A binder for this putative sensory transduction regulator from Micrococcales faces a chemically mixed surface. The site runs across strands, loops and a short stretch of helix, with leucines and a valine lying among polar, acidic and basic side chains. The difficulty is to cover the greasy patches while giving the polar groups acceptable neighbours.

Target sequence: MAFWTRDSRRGPSEEPDGAGQEPSAGPALSPLDLPDEHPTTTDPAVFPRPVSIDRVAEDLRRRGAGFSVADRTGELTTLWGTRSFVLSTLGDPPTILQVRGQWNREASIYHLDDILAFCNDWNMQRFWPKCYAQVRDDGAVLVRAENAYDLHAGINDAQLNQLVSSAFATTATFFAGLDARFPDPLLEAGA

Starting design, a 64-residue minibinder: MISRRERRLLIRNLKFFFRVYFEENGDNEGYERFISKLRSMSDDELEAFFKHIQNGGSLRELLR

The predicted pose of the binder on its target:
Amino acid sequence: MAFWTRDSRRGPSEEPDGAGQEPSAGPALSPLDLPDEHPTTTDPAVFPRPVSIDRVAEDLRRRGAGFSVADRTGELTTLWGTRSFVLSTLGDPPTILQVRGQWNREASIYHLDDILAFCNDWNMQRFWPKCYAQVRDDGAVLVRAENAYDLHAGINDAQLNQLVSSAFATTATFFAGLDARFPDPLLEAGA
Amino acid sequence: MISRRERRLLIRNLKFFFRVYFEENGDNEGYERFISKLRSMSDDELEAFFKHIQNGGSLRELLR
């Protein structure tokens, strides 16, 4: 089976571990002592800083991900794999990062009860993502999944990169489970 | 070249992505125009369109 969806599942950029341990040398009384060494490997990119939507956008840029910025809200929309994600920050100043994925399918209303049961079972067994169904006026059943992170203590760039990657991956795991439970008619032979 | 099934999957995935995009911008009319355009694209146009998105291309430029 060949479908194009696999190209966008490339992993996030690897984060370097920032700090090395400083080897310490005791002072020597010799007049030929080496200069004092104060190796401080403090990297501003590894210190926790407040979350902001601009930092989330920069993380997406560093991973080579395309995104759009909503004109009214500043929220970011991106395509990761075959799935759409909306990334937003909440609070003034922002302290919460929210990542919402949407299923790239819709179901018939006749599946609503089974989809609700699947979502409820997931939510009871997992803290994140929180998933839910919505019924559109034409009877189509949409499914979304959201991660929310309290970043009151701040986050550094490496942590933010890993958090966004984890949100994408865990949401993809949920949707893969949904796909397995509700087989995709387009993947059936003769479709 | 893509198969008919692959084309249908690609169109579906783009349809759901751009539904989110237009919802976030409050532009349902834009979505309907986009869907009509999407259905008329050749296989080569669809693949180039998707690659532009994957490579971080501007969605506003694509939709002008």
């Amino acid at each position: 089976m060949a479908f194009w969806t696999r190209d966008s599942r490339r992993g996030p950029s690897e984060e370097p571990d920032g700090a090395g341990q400083e080897p310490s040398a005791g002072p020597a009384l010799s007049p030929l002592d080496l200069p004092d060494e104060h190796p401080t490997t403090t990297d501003p990119a590894v210190f926790p800083r407040p979350v902001s939507i601009d930092r989330v956008a920069e993380d997406l840029r560093r991973r080579g991900a395309g995104f759009s910025v909503a004109d009214r809200t500043g929220e970011l929309t991106t395509l990761w794999g075959t799935r759409s994600f909306v990334l937003s920050t909440l609070g003034d100043p922002p302290t919460i990062l929210q990542v919402r994925g949407q299923w790239n399918r819709e179901a018939s209303i006749y599946h609503l009860d089974d989809i609700l049961a699947f979502c409820n079972d997931w939510n009871m067994q997992r803290f994140w993502p929180k998933c839910y169904a919505q019924v559109r006026d034409d009877g189509a059943v949409l499914v979304r999944a959201e991660n929310a992170y309290d970043l009151h203590a701040g986050i550094n760039d490496a942590q933010l990169n890993q958090l966004v990657s984890s949100a994408f991956a865990t949401t993809a795991t949920f949707f893969a489970g949904l796909d397995a439970r509700f087989p995709d008619p387009l993947l059936e032979a003769g479709a | 070249m893509i198969s008919r099934r692959e084309r249908r999957l690609l169109i579906r995935n783009l349809k759901f992505f751009f539904r989110v995009y237009f919802e976030e911008n409050g532009d349902n009319e834009g979505y309907e125009r986009f869907i009509s355009k999407l259905r008329s694209m050749s296989d080569d146009e669809l693949e180039a369109f998707f690659k532009h998105i994957q490579n971080g291309g501007s969605l506003r430029e694509l939709l002008r």

All structures and binding changes here are computed predictions, not observations. Each round mutates the incumbent, the best design so far, and mutations always refer to binder residues.

Problem 1. Is the R5K/E24S variant a weaker or stronger partner for the target?

Solution. Stronger, by prediction. Both positions lie in the binder's first helix. E24 packs against target V86 and forms a salt bridge with R100, but sits near the negative E75. Serine gives up the bridge and hydrogen-bonds to E75 instead. K5 rests on target L187, which R5 only grazes. Relief of repulsion is a plausible cause, though neither mutation is tested alone. Both are carried forward.

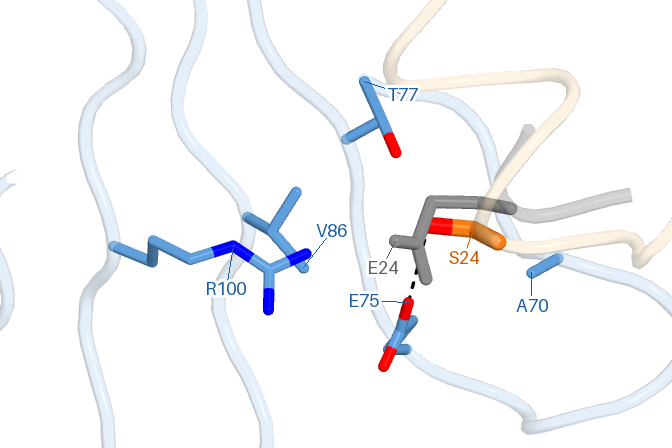
E24S, with the old side chain in gray, the new in orange, and target residues including E75, V86 and R100 in blue. Each close-up shows one of several predicted models, with close polar atoms joined by dashes; the discussion ignores those that don't recur across predictions.

Problem 2. Is S24D expected to increase the binder's affinity?

Solution. No; a decrease is expected. The variant cannot be placed reliably, so its contacts are unknown. Aspartate presumably restores a negative charge near target E75, where serine offers a hydrogen bond, recalling the original glutamate's conflict. S24 stays.

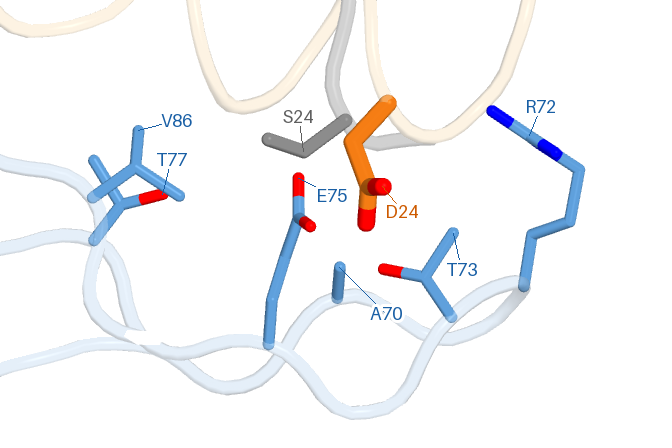
S24D laid onto the earlier design's pose, near target R72, E75 and T77.

Problem 3. With Q54I and R60V, would the binder hold the target more firmly?

Solution. No, far less firmly in the prediction. In the incumbent, Q54 in the third helix only brushes target G66 and L79, and loop residue R60 has no lasting target contact. No dependable arrangement emerges for the variant. These sparse contacts do not explain so large a loss, and the blame cannot be divided. Both mutations are dropped.

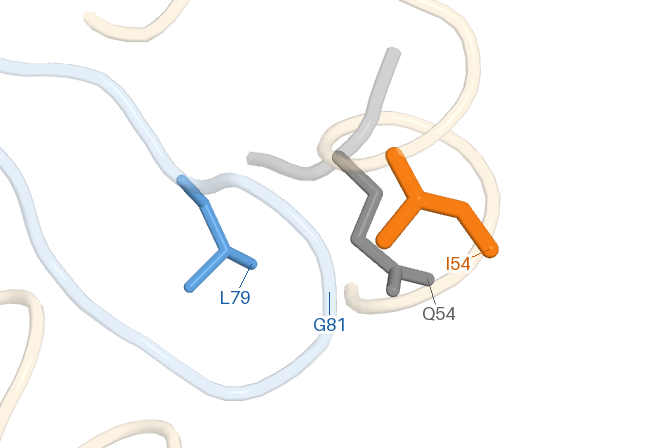
Q54I beside target L79 and G81.

Problem 4. Is the R8N variant a stronger binder than the incumbent?

Solution. No, it is computed to be about equivalent. Arginine and asparagine at this first-helix position both lie against target L186, suggesting that the contact needs neither length nor charge. R8 is kept.

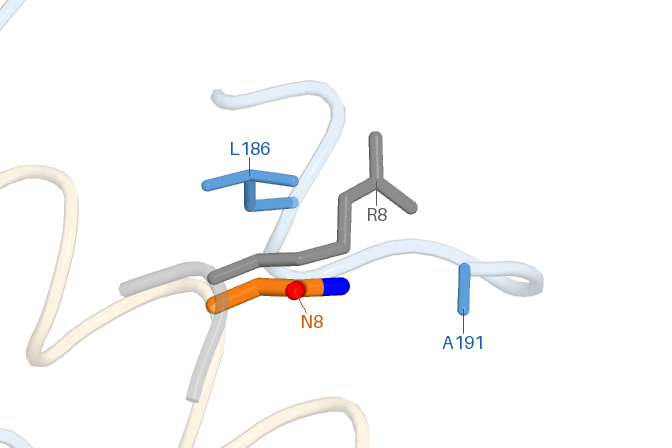
R8N with target L186 and A191.

Problem 5. Would the R12K variant bind more weakly than the incumbent, or more strongly?

Solution. Much more weakly, the prediction says. From the first helix, R12 forms a salt bridge with target D184, hydrogen-bonds to the backbone of N104, and packs against L186 and R105 despite the latter's like charge. The lysine variant has no trustworthy pose. Since lysine keeps the charge, the likely requirement is arginine's flat guanidinium group, which can donate hydrogen bonds in several directions. R12 stays.

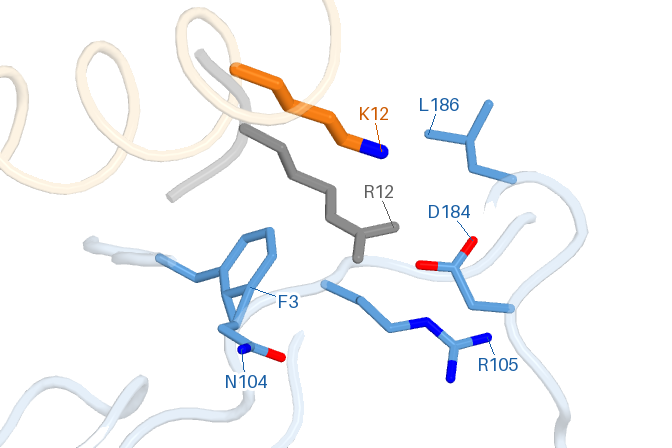
R12K among target N104, R105, D184 and L186.

Problem 6. Does the F17M variant retain, exceed or fall short of the incumbent's binding?

Solution. It is predicted to fall short. F17, in the first helix, spreads over target T77, T78 and L79, while its backbone hydrogen-bonds to S84. Methionine keeps only L79 of these and picks up T82, and the binder shifts. A broad, rigid ring probably seats this strand better than a flexible chain. F17 remains.

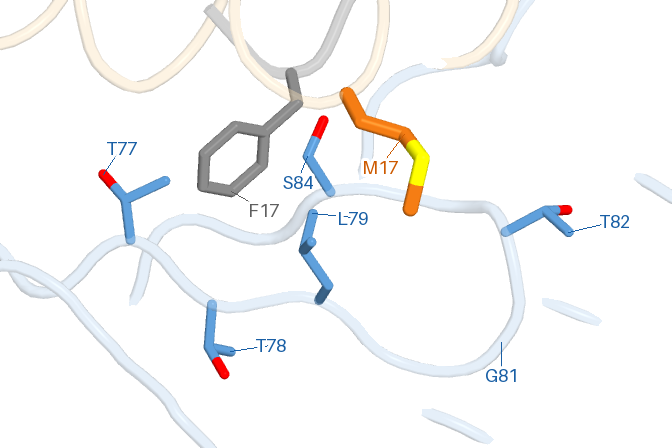
F17M with target T77, T78, L79, T82 and S84.

Problem 7. Is the F50L variant a weaker or stronger partner for the target?

Solution. Weaker, as modelled. F50 reaches from the third helix to press on target L79. The smaller leucine hardly meets it, and the pose moves, suggesting that the ring's bulk helps position the binder. F50 is kept.

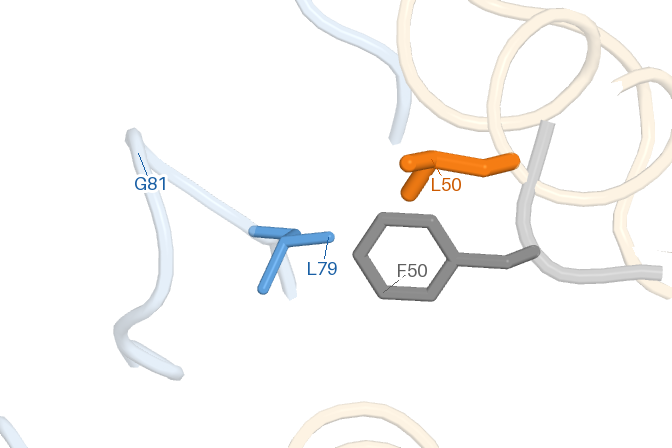
F50L beside target L79 and G81.

Problem 8. Is R19H expected to increase affinity for the target?

Solution. Yes, an increase is expected. R19, in the first helix, lies against target R136, pairing positive charges. Histidine is shorter and mostly neutral, and only skims target Q102, R136, L142 and R144. Elsewhere, binder E23 gains a salt bridge with target R100, and binder I53 regains a contact with target L79 that was lost in the first round. Removing the repulsion is the likeliest explanation. H19 joins the incumbent.

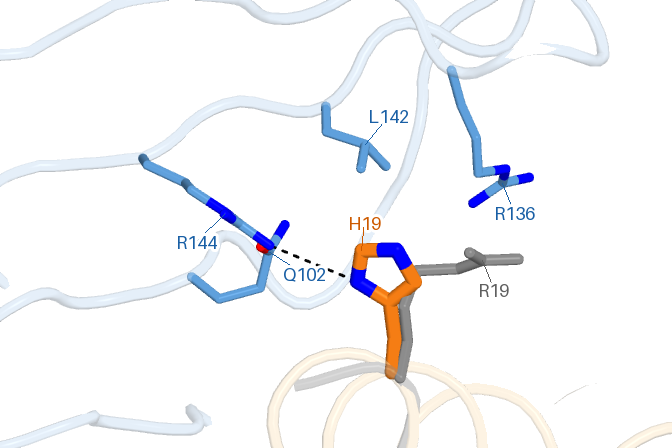
R19H among target Q102, R136, L142 and R144.

Problem 9. With F16T, would the binder hold the target more firmly?

Solution. Yes, a firmer hold is predicted. F16, in the first helix, covers target Q102, N104, R105 and E106, all polar or charged. Threonine touches just Q102 and N104, while binder H19 gains a hydrogen bond to target Q102 and binder S24 packs against target E75. A small polar residue may suit this patch better and let its neighbours settle. T16 is carried forward.

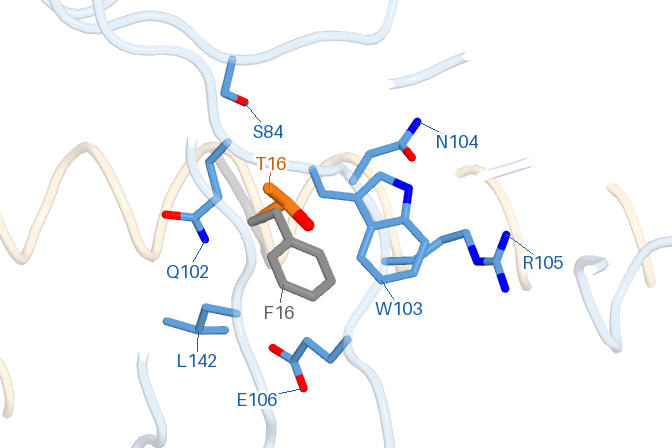
F16T with target Q102, N104, R105 and E106.

Problem 10. Is the V20A variant a stronger binder than the incumbent?

Solution. No, it is computed to be weaker. V20, in the first helix, packs against target Q102, whereas alanine makes only glancing contact with T77, V86 and R100. Binder S24 also loses its packing on target E75. New hydrogen bonds from the binder's backbone to target R72 apparently cannot compensate for the unfilled space. V20 stays.

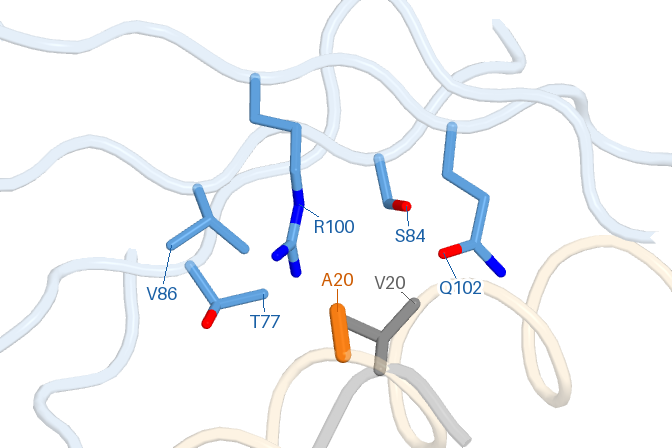
V20A near target T77, V86, R100 and Q102.

Problem 11. Would the N13D variant bind more weakly than the incumbent, or more strongly?

Solution. Probably neither; the predictions are roughly equal. Both side chains hydrogen-bond from the first helix to target N104. They have similar shapes and either can accept a hydrogen bond, so the added charge seems to matter little. N13 is retained.

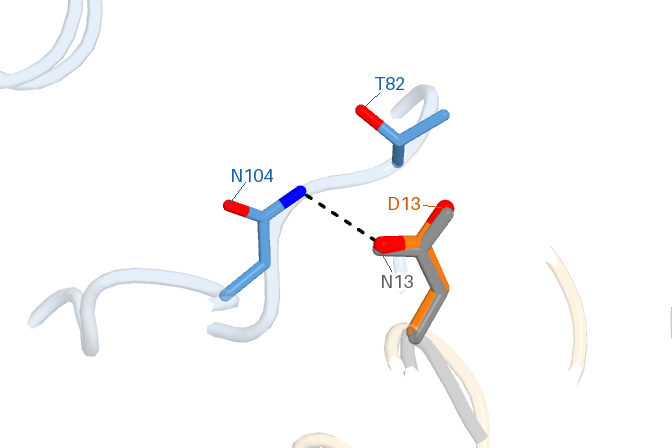
N13D beside target T82 and N104.

Problem 12. Does the I53Q variant retain, exceed or fall short of the incumbent's binding?

Solution. Its modelled binding falls short. I53, in the third helix, sits against target L79, while glutamine scarcely reaches G66 and L79. Binder R12 also loses its hydrogen bond to the target N104 backbone. Either loss could contribute. I53 stays.

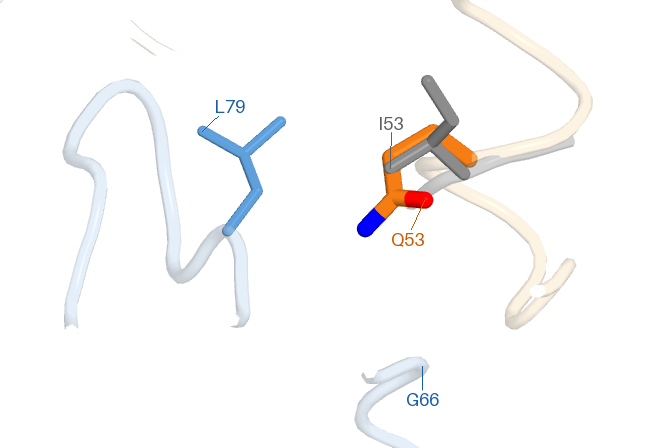
I53Q with target G66 and L79.

Problem 13. Is the K5A/I53H variant a weaker or stronger partner for the target?

Solution. Apparently neither, as computed. K5's packing on target L186 and I53's on target L79 both fade to light touches. However, binder N13 and N55 gain contacts with target T82 and A65 respectively, and binder T16 hydrogen-bonds to the target N104 backbone. These gains may offset the losses, so looser packing at position 53 need not always weaken the predicted complex, though the two mutations cannot be judged separately. Neither is adopted.

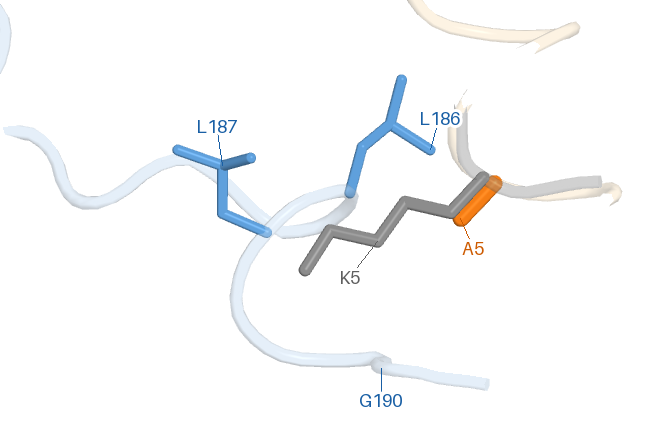
K5A near target L186, L187 and G190.

Problem 14. Is L9N expected to increase the binder's affinity?

Solution. No; essentially no change is expected. L9, in the first helix, lies on target L186 and L187, while asparagine only grazes N104 and L186. New contacts may compensate: binder F17 meets target S84, binder V20 meets target V86, and binder Q54 forms a backbone hydrogen bond with target G66. L9 remains.

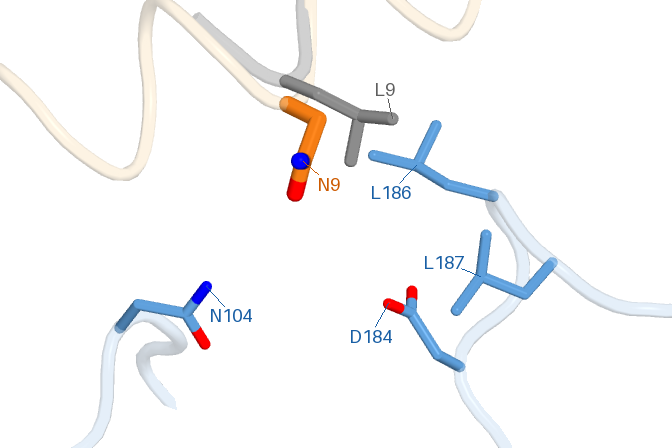
L9N among target N104, D184, L186 and L187.

Problem 15. With L59T, would the binder hold the target more firmly?

Solution. No, about as firmly as before, by prediction. Loop residue L59 packs against target S68, and threonine hydrogen-bonds to it instead. The exchange looks even, perhaps because both hydroxyls must give up water to pair. L59 is kept.

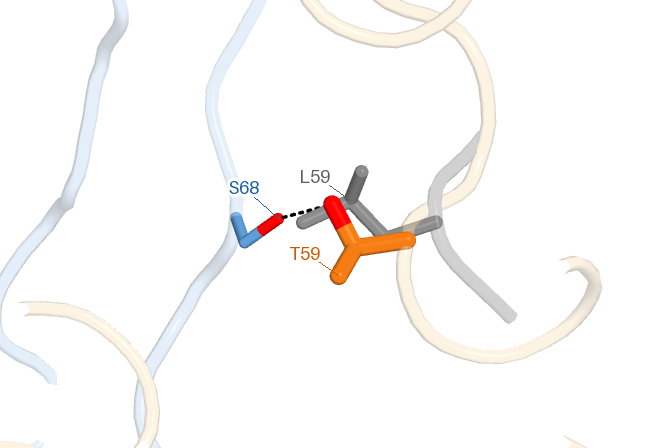
L59T beside target S68.

Problem 16. Is the L59F variant a stronger binder than the incumbent?

Solution. Yes, it is predicted to be stronger. Phenylalanine rests on target S68, as leucine does. Elsewhere, binder H19 gains a hydrogen bond to target R136, and binder R12 and V20 gain packing on target N104 and V86 respectively, while binder S24 stops packing on target E75. The ring may seat the binder better than the smaller leucine or threonine, although the local contact alone does not explain the gain. F59 is adopted.

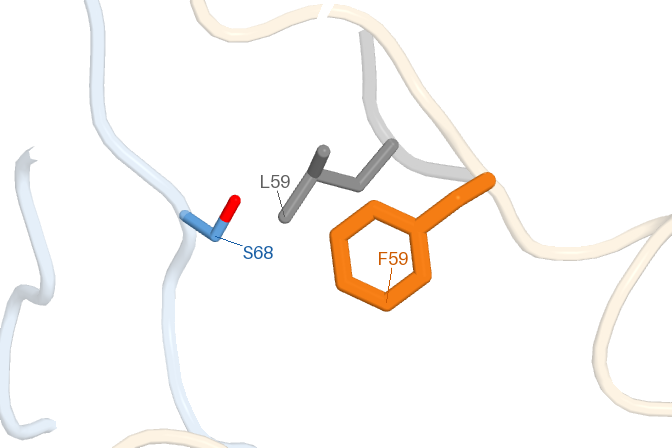
L59F beside target S68.

The best design overall carries R5K, F16T, R19H, E24S and L59F. It is predicted to bind far better than the starting design, and its interface is modelled with confidence.

Final sequence: MISRKERRLLIRNLKTFFHVYFESNGDNEGYERFISKLRSMSDDELEAFFKHIQNGGSFRELLR

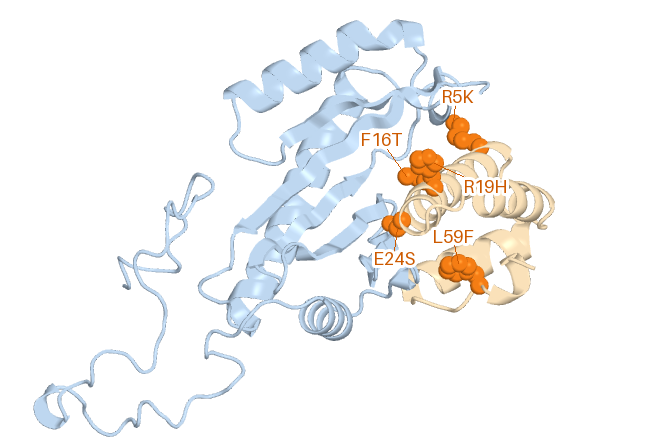
The whole final complex, with the target in pale blue, the binder in pale orange, and side chains that differ from the start as orange spheres.

The predictions favor a binder whose first helix carries most of the interface. They call for arginine at position 12, facing target D184 and N104, and phenylalanine at 17, lying across target T77 to L79. Binder F50 supports that patch, as does I53 on less clear evidence. Valine is preferred to alanine at 20, and phenylalanine to leucine or threonine at 59. Binder E23 pairs with target R100 and R144, but is never varied.

Against the polar patches, the predictions favor modest, largely uncharged side chains: threonine at 16, histidine at 19 and serine at 24. Positions 8, 9 and 13 tolerate the substitutions tried. The things to avoid are an acid at 24 beside target E75, arginine at 19 beside target R136, lysine at 12, loss of the rings at 17 and 50, and the combination of Q54I with R60V.